The target is the DNA-binding domain of a methylated-DNA-[protein]-cysteine S-methyltransferase from Verrucomicrobiota. Its site combines helical surface with neighbouring loops, and the binder is a nanobody. Every structure and binding outcome here is predicted, not measured.

Target: MAKAPSKAFTRIRAEVIRLVGLIPEGKFTTYGSIAVHMNVVARHVATVMSHLTLEESKALPWHRVVSADARISPNMNPETAKKQRRRLKAEGMKINAEGYIQNTDEHFHVVGPRREIRWSEVKDEA

Starting nanobody: QVQLVESGGGLVQPGRSLRLSCAASGYTLSSKNVAWYRQAPGKQRELVASILRNGSTIYADSVKGRFTISRDNGKNTVYLQMNSLKPEDTAVYYCNVNDTRYWGQGTQVTVSS

Predicted structure:
Amino acid sequence: MAKAPSKAFTRIRAEVIRLVGLIPEGKFTTYGSIAVHMNVVARHVATVMSHLTLEESKALPWHRVVSADARISPNMNPETAKKQRRRLKAEGMKINAEGYIQNTDEHFHVVGPRREIRWSEVKDEA
Amino acid sequence: QVQLVESGGGLVQPGRSLRLSCAASGYTLSSKNVAWYRQAPGKQRELVASILRNGSTIYADSVKGRFTISRDNGKNTVYLQMNSLKPEDTAVYYCNVNDTRYWGQGTQVTVSS
């Protein structure tokens, strides 16, 4: 029945990984901006990011994806949040005590490029 | 159930200016992240500018220095001031609140001689 991963989720996962891999050093983006680009909800993107394999986590600049307010998520595992903060700062970003990235215009990565596909059929199924 | 009304589009000559408005009904924009996107025929929808709830702004490289996003909380409206318009700015412009996947009709901007 619905126990196997959907084909739509498999495609979402592949595209999230590809897009995250394109984020340059010194830049960040948000779960929401990836989701808008893909015409999906941010929770789908977050789910992919939270389930990266060890190999994917080593290979992908996951630390360059932050929450909607250009903020290191306050709900993130504290050790992971500390690692994210350290890596972003090492790449030249200023981050205040509450986890907000400063000078967002200087560091924001506009998501893309996208392969020529219509994502309007990727829906939030209940 | 976001109800957004984009307005202010039109046909203008290169080098001219337009100011787009995004007004919401049924809730307050001041606590929201609001972004302008655009889509030209045959192209993907792309981010133009964003204003975060804390006031921080983000611009696509192609519009930096020419476009300014701003918020007027008294009128519950977000604006996109578009200066030095170029033919490549021709598109339907959409506002989007909190990165939802639901879109309004947009407002057409055409920059042509």

Numbering runs sequentially along each chain, not by an antibody scheme. Initially, the binder's CDR2 loop meets target Asp69, Thr104, Asp105 and Phe108, while CDR3 lies by target Gly32, Val36 and Val41.

Mutations are always in the binder, and the residues they touch are the target's. Each variant builds on the running best, and its mutations carry forward only if it takes over that role.

## Position 53

Problem: In CDR2, Arg53 forms a salt bridge with target Asp69. Does Arg53 to Ser help or hurt?

Solution: It hurts predicted binding badly, leaving no reliable pose. This particular design may depend on the charge pair.

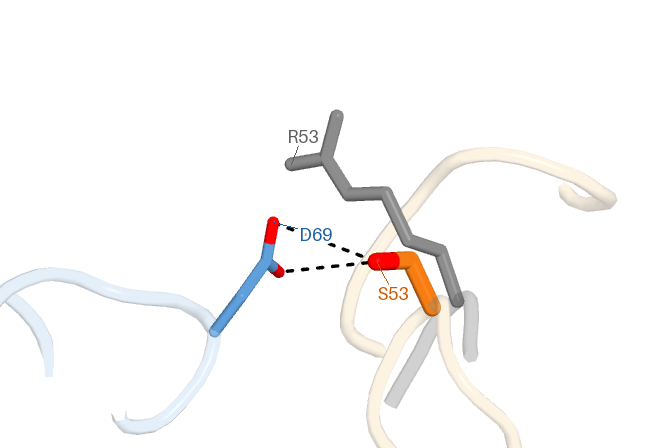
Arg53 to Ser by target Asp69, with the old side chain gray, the new orange and the target blue. Here and below, any dashes link polar atoms that lie close in one sampled model; the discussion ignores those that don't recur across predictions.

## Positions 33, 59 and 100

Problem: Asn33 in CDR1 hydrogen-bonds to target Ala68 and Asp69, Tyr59 in CDR2 holds Asp105, and Thr100 in CDR3 grazes Val36. Following Asn33 to Glu, Tyr59 to Arg and Thr100 to Val, how does binding compare?

Solution: It is predicted to be far better, and this becomes the running best. Arg59 keeps a backbone hydrogen bond to Asp105 and adds a salt bridge. Val100 packs against Val36, Asn39 and Val40, its extra methyl suiting a largely nonpolar patch. These gains may outweigh placing negative Glu33 near Asp69, though none is isolated.

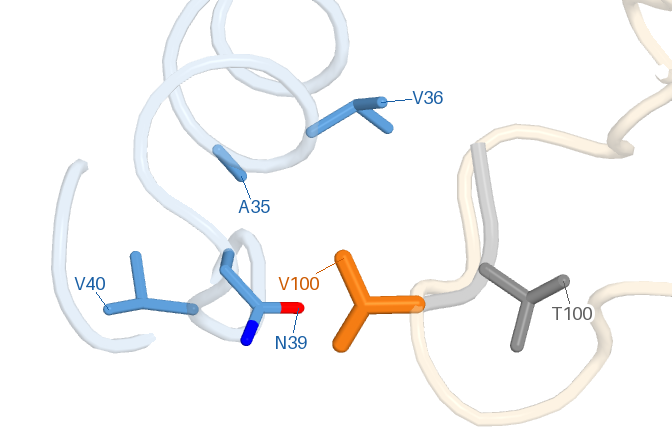
Thr100 to Val by target Val36, Asn39 and Val40.

## Positions 52 and 58

Problem: In CDR2, Leu52 rests on target Asp69 and Thr104, and Ile58 on Thr104 and Phe108. Is Leu52 to Ile with Ile58 to Tyr better, worse or the same?

Solution: Far worse, by prediction. Ile52 trades Thr104 for Ala70, Tyr58 keeps the same partners, and binder Val100 leaves Val36. The new shapes may seat the nanobody less well.

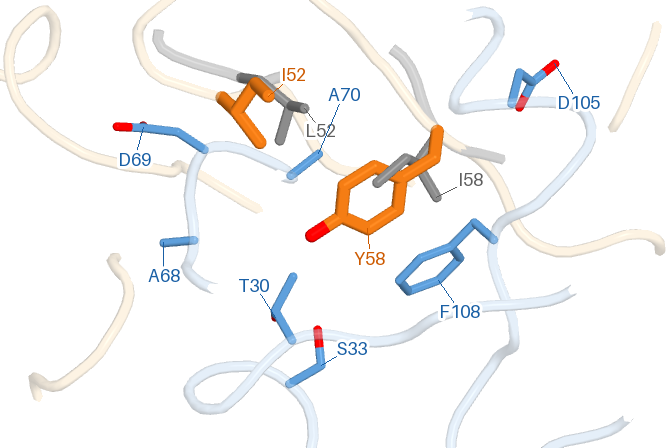
Leu52 to Ile and Ile58 to Tyr by target Asp69, Ala70 and Phe108.

## Positions 53 and 98

Problem: Arg53 grips target Asp69, and Asn98 in CDR3 lies against Gly32. Do Arg53 to Gly and Asn98 to Thr make a stronger partner?

Solution: No, a weaker one is predicted. Gly53 bonds to Ala68's backbone instead, and Thr98 adds Val36, but binder Val100 loses its whole patch. Giving up both that packing and the hold on Asp69 is a plausible cause.

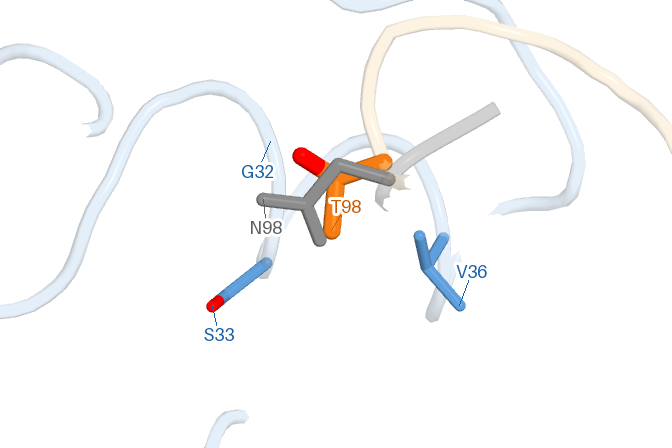
Asn98 to Thr by target Gly32 and Val36.

## Positions 57, 58 and 99

Problem: Thr57 in CDR2 makes backbone hydrogen bonds with target Thr104 and Asp105, Ile58 meets Thr104 and Phe108, and Asp99 in CDR3 brushes Val36. Do Thr57 to Asn, Ile58 to Tyr and Asp99 to Ile help or hurt?

Solution: They hurt greatly in the model, which finds no convincing pose. Bulky Tyr58 is a suspect, having now appeared in two weaker variants.

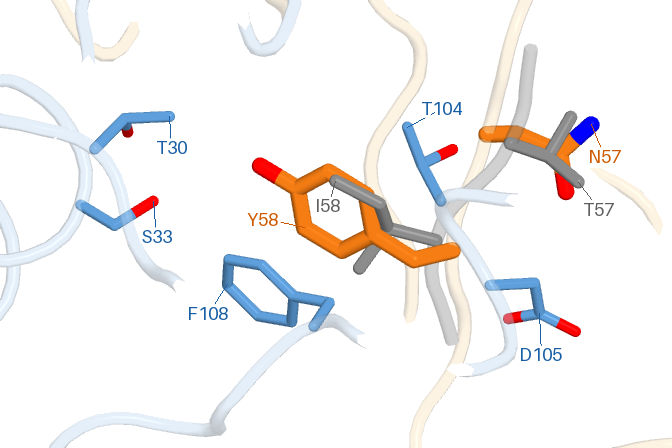
Thr57 to Asn and Ile58 to Tyr by target Thr104, Asp105 and Phe108.

## Positions 58 and 59

Problem: Ile58 sits on target Thr104 and Phe108, while Arg59 pairs with Asp105. How does the binder fare after Ile58 to Phe and Arg59 to Asn?

Solution: Modelled binding is far worse. Phe58 leaves Thr104 and lies across Asp105, Phe108 and Val110. Asn59 keeps only the backbone bond. Packing also lapses at binder Leu52 and Val100, hinting that the ring disturbs the wider fit, though the lost charge may contribute.

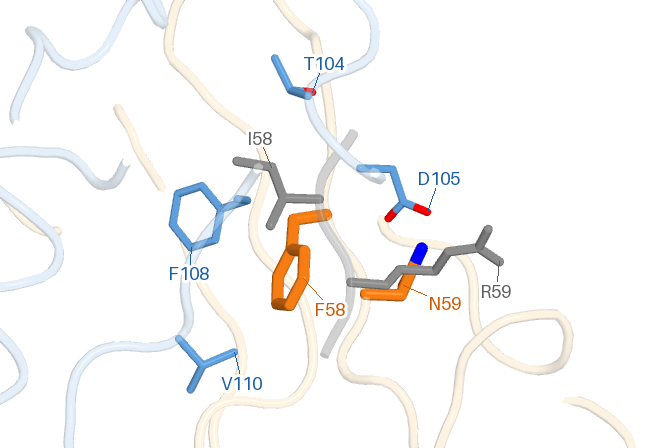
Ile58 to Phe and Arg59 to Asn by target Asp105, Phe108 and Val110.

## Positions 96 and 100

Problem: In CDR3, Asn96 skims target Val36, and Val100 covers Val36, Asn39 and Val40. Is Asn96 to Lys with Val100 to Trp better, worse or the same?

Solution: About the same, computationally, so the running best stays. Trp100 finds no lasting contact, but Lys96 packs on Val36. Lysine's long hydrocarbon stem may compensate.

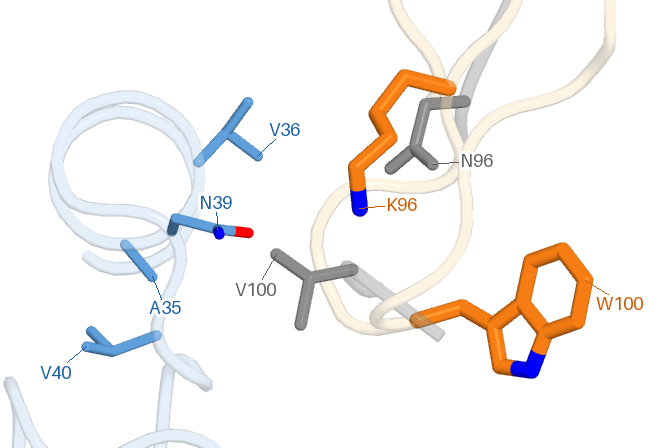
Asn96 to Lys and Val100 to Trp by target Val36, Asn39 and Val40.

## Positions 56, 58 and 99

Problem: Ser56 in CDR2 grazes target Thr104, Ile58 meets Thr104 and Phe108, and Asp99 brushes Val36. Do Ser56 to Val, Ile58 to Val and Asp99 to Asn make a stronger partner?

Solution: No, the prediction is a much weaker one. Both valines pack on Thr104, and Val58 retains Phe108, but Asn99 has no stable partner and binder Val100 leaves Val36. Added bulk at 56 or reduced bulk at 58 could spoil the fit.

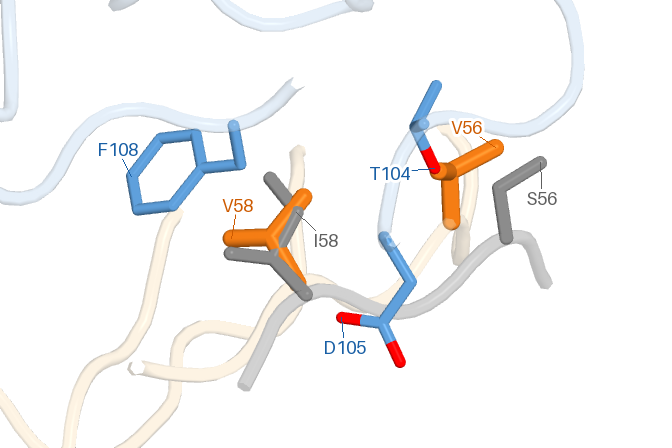
Ser56 to Val and Ile58 to Val by target Thr104 and Phe108.

## Positions 33, 58 and 98

Problem: Glu33 sits near the like charge of target Asp69, Ile58 meets Thr104 and Phe108, and Asn98 touches Gly32. Do Glu33 to Asn, Ile58 to Leu and Asn98 to Gly help or hurt?

Solution: Neither, in the prediction. Asn33 regains its bonds to Ala68 and Asp69, Leu58 keeps isoleucine's partners, and Gly98 loses contact. Gains and losses may cancel, and equally sized leucine seems tolerable here.

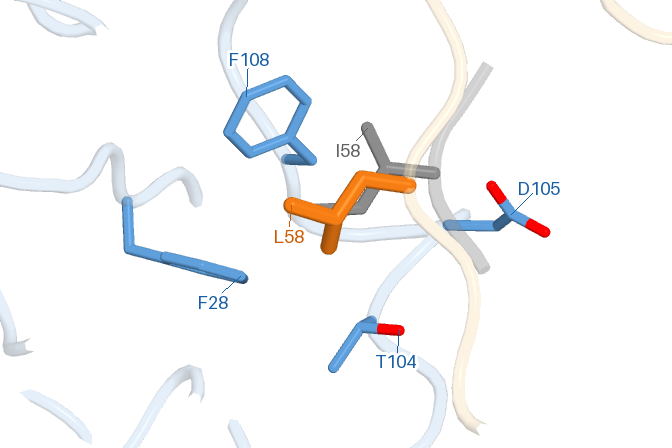
Ile58 to Leu by target Thr104 and Phe108.

## Positions 54, 58 and 98

Problem: Asn54 in CDR2 just reaches target Tyr100, Ile58 meets Thr104 and Phe108, and Asn98 touches Gly32. Following Asn54 to Asp, Ile58 to Leu and Asn98 to Glu, how does binding compare?

Solution: It is computed to be far worse, with no dependable pose. Since Leu58 was tolerated before, suspicion falls on the new acids, which may be repelled by target Asp69 or lack a compensating charge near Gly32.

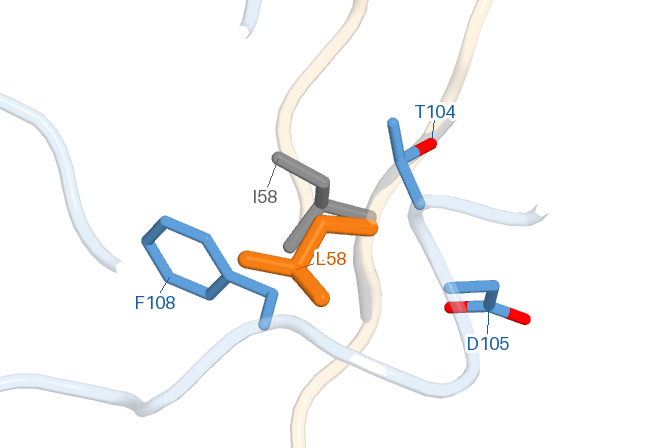
Ile58 to Leu, overlaid on the earlier pose, by target Thr104 and Phe108.

## Positions 53 and 59

Problem: Arg53 and Arg59 form salt bridges with target Asp69 and Asp105, respectively. Is Arg53 to Tyr with Arg59 to Tyr better, worse or the same?

Solution: Far worse in the model, and the pose is uncertain. Removing both charge pairs at once, or putting a rigid ring at 53, may be responsible.

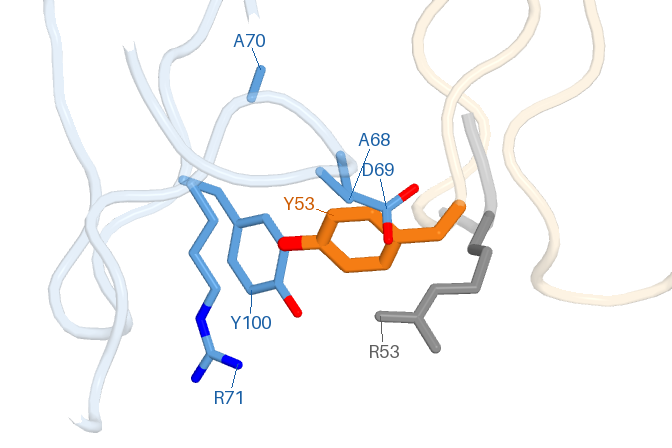
Arg53 to Tyr, overlaid on the earlier pose, by target Asp69 and Tyr100.

## Positions 53 and 54

Problem: Arg53 holds target Asp69 through backbone and side chain, while Asn54 grazes Tyr100. Do Arg53 to Ser and Asn54 to Thr make a stronger partner?

Solution: Yes, a stronger one is predicted, and it becomes the running best. Ser53 keeps the backbone bond and hydrogen-bonds to Asp69 through its hydroxyl, while Thr54 packs on target Tyr100. The same serine was costly in the starting design, so it probably needs support from Thr54 or the mutations already adopted.

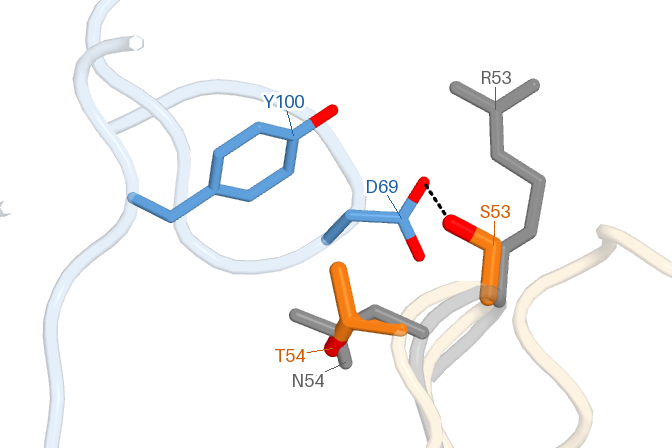
Arg53 to Ser and Asn54 to Thr by target Asp69 and Tyr100.

## Position 56

Problem: Ser56 makes only glancing contact with target Thr104. Does Ser56 to Gly help or hurt?

Solution: It helps predicted binding, giving a new running best. Gly56 is just as marginal a contact, so the contacts don't explain the gain. Glycine's backbone freedom may ease the CDR2 turn.

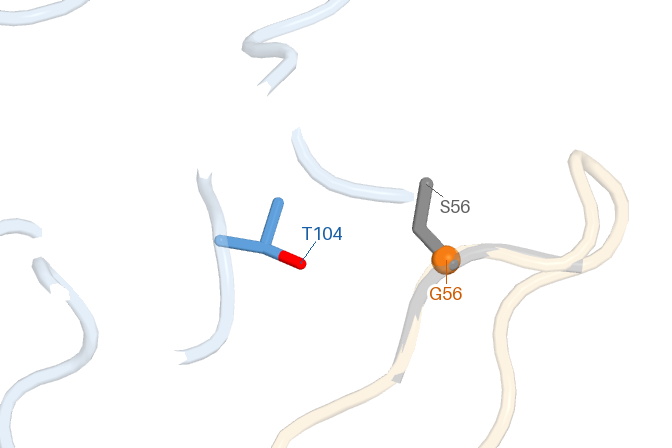
Ser56 to Gly by target Thr104.

## Positions 52, 56 and 59

Problem: Leu52 rests on target Asp69 and Thr104, Gly56 grazes Thr104, and Arg59 pairs with Asp105. How does the binder fare after Leu52 to Phe, Gly56 to Ser and Arg59 to Tyr?

Solution: Modelled binding is comparable, so nothing is adopted. Phe52 adds Ala70, Ser56 bonds to Gln102 and Thr104, and Tyr59 keeps only the backbone bond. The salt bridge appears dispensable here, perhaps offset by the new contacts.

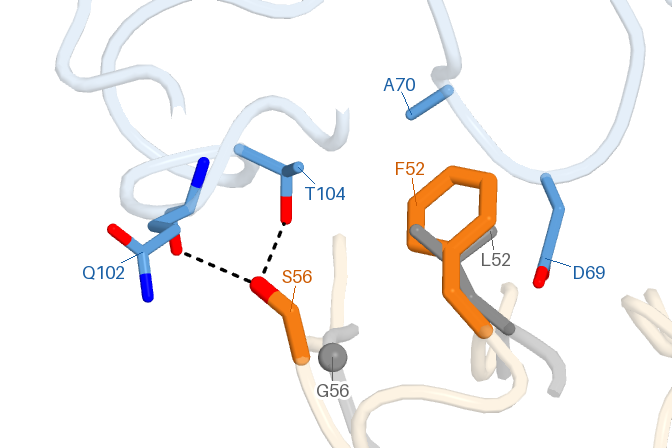
Leu52 to Phe and Gly56 to Ser by target Ala70, Gln102 and Thr104.

## Position 58

Problem: Ile58 packs against target Thr104 and Phe108. Is Ile58 to Val better, worse or the same?

Solution: Worse, by prediction. Valine touches the same residues, but with one carbon fewer it probably fills the space less snugly.

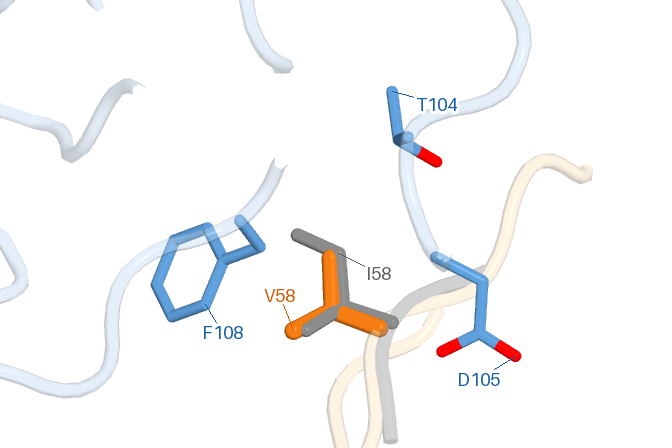
Ile58 to Val by target Thr104 and Phe108.

## Positions 52 and 98

Problem: Leu52 spans target Asp69 and Thr104, and Asn98 now touches both Gly32 and Val36. Do Leu52 to Gly and Asn98 to Asp make a stronger partner?

Solution: No, a far weaker one is expected. Gly52 hardly reaches the target, Asp98 loses contact, and the pose moves, breaking the backbone bonds from binder Thr57 and Arg59 to Asp105. Losing leucine's bulk and placing charge by a nonpolar patch could both contribute.

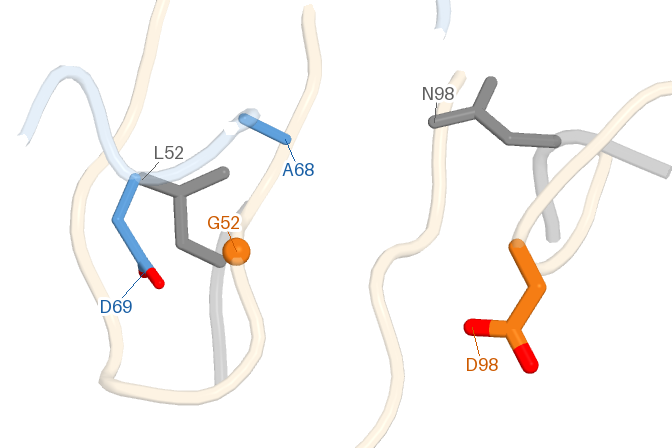
Leu52 to Gly and Asn98 to Asp, with the old binder overlaid on the new pose, near target Ala68 and Asp69.

## Positions 98 and 100

Problem: Asn98 lies on target Gly32 and Val36, and Val100 on Val36, Asn39 and Val40. Do Asn98 to Gly and Val100 to Thr help or hurt?

Solution: They hurt predicted binding. Gly98 disengages and the more polar Thr100 keeps only Val36. Earlier losses at these positions were tolerated alongside new contacts, but nothing appears to compensate here.

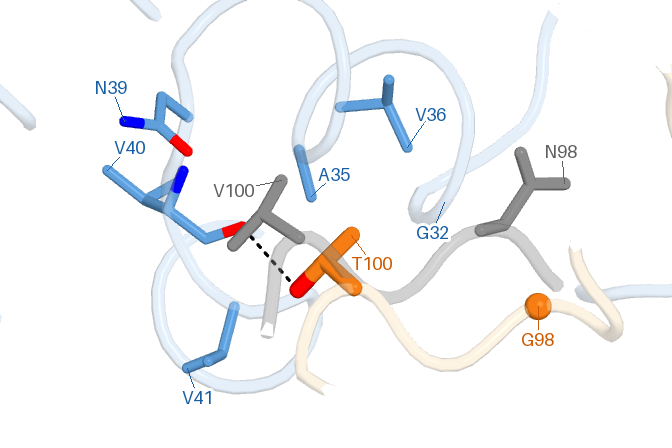
Asn98 to Gly and Val100 to Thr by target Gly32, Val36 and Val40.

## Positions 54, 100 and 101

Problem: Thr54 packs on target Tyr100, binder Val100 covers Val36, Asn39 and Val40, and Arg101 in CDR3 brushes Val41. Following Thr54 to Phe, Val100 to Ile and Arg101 to Tyr, how does binding compare?

Solution: It is predicted to be far worse. Neither Phe54 nor Ile100 holds a contact, and Tyr101 still only skims Val41. The larger side chains may not fit where compact ones did.

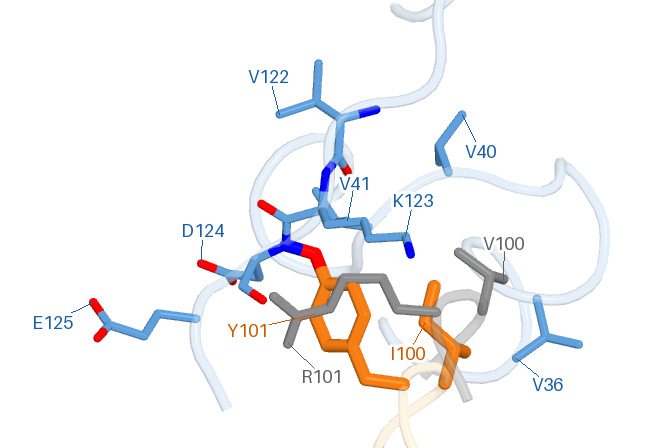
Val100 to Ile and Arg101 to Tyr by target Val36, Val40 and Val41.

## Positions 53 and 57

Problem: Ser53 hydrogen-bonds to target Asp69, and Thr57's backbone to Thr104 and Asp105. Is Ser53 to His with Thr57 to Val better, worse or the same?

Solution: About the same in the model, so the running best stays. His53 packs on Asp69 and Val57 on Asp105. All their backbone bonds survive, which probably explains the tolerance.

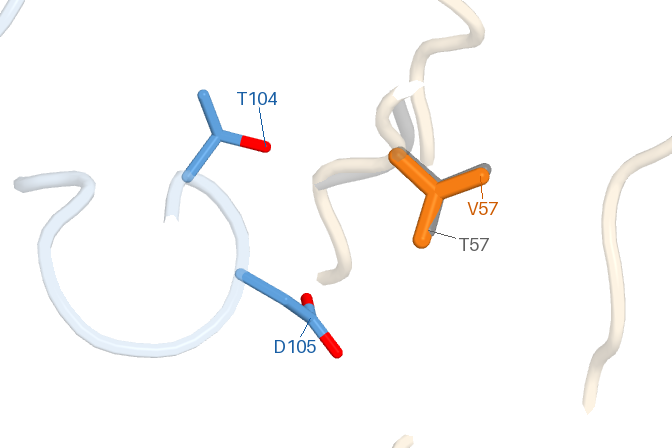
Thr57 to Val by target Thr104 and Asp105.

## What the target wants

The overall best design carries Asn33 to Glu, Arg53 to Ser, Asn54 to Thr, Ser56 to Gly, Tyr59 to Arg and Thr100 to Val. Its modelled interface is confident, and it is predicted to bind far better than the start.

Final nanobody: QVQLVESGGGLVQPGRSLRLSCAASGYTLSSKEVAWYRQAPGKQRELVASILSTGGTIRADSVKGRFTISRDNGKNTVYLQMNSLKPEDTAVYYCNVNDVRYWGQGTQVTVSS

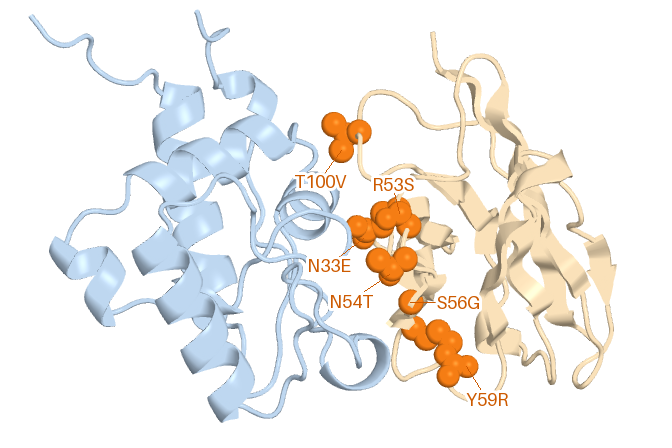
The final complex, with the target pale blue, the binder pale orange and mutated side chains as orange spheres.

The predictions favor a CDR2 whose backbone bonds to target Asp69, Thr104 and Asp105 through binder positions 53, 57 and 59. Serine at 53 works alongside compact Thr54, which meets target Tyr100. Arginine at 59 complements Asp105 but is replaceable in some combinations. The clearest single-mutation preferences in later designs are glycine over serine at 56, and isoleucine over valine at 58, against Thr104 and Phe108. Position 52 seems to need a sizeable hydrophobic side chain.

Around target Val36, they favor neutral Asn98 and small, nonpolar Val100, supported by framework Tyr37 and Trp103. Framework Leu47 covers Phe108 and Val110. Glu33 is carried along without evidence that it helps by itself.

The predictions disfavor aromatic rings at 58, acids at 54 or 98, glycine at 52, and uncompensated loss of CDR3 packing, although these warnings all come from combined mutations.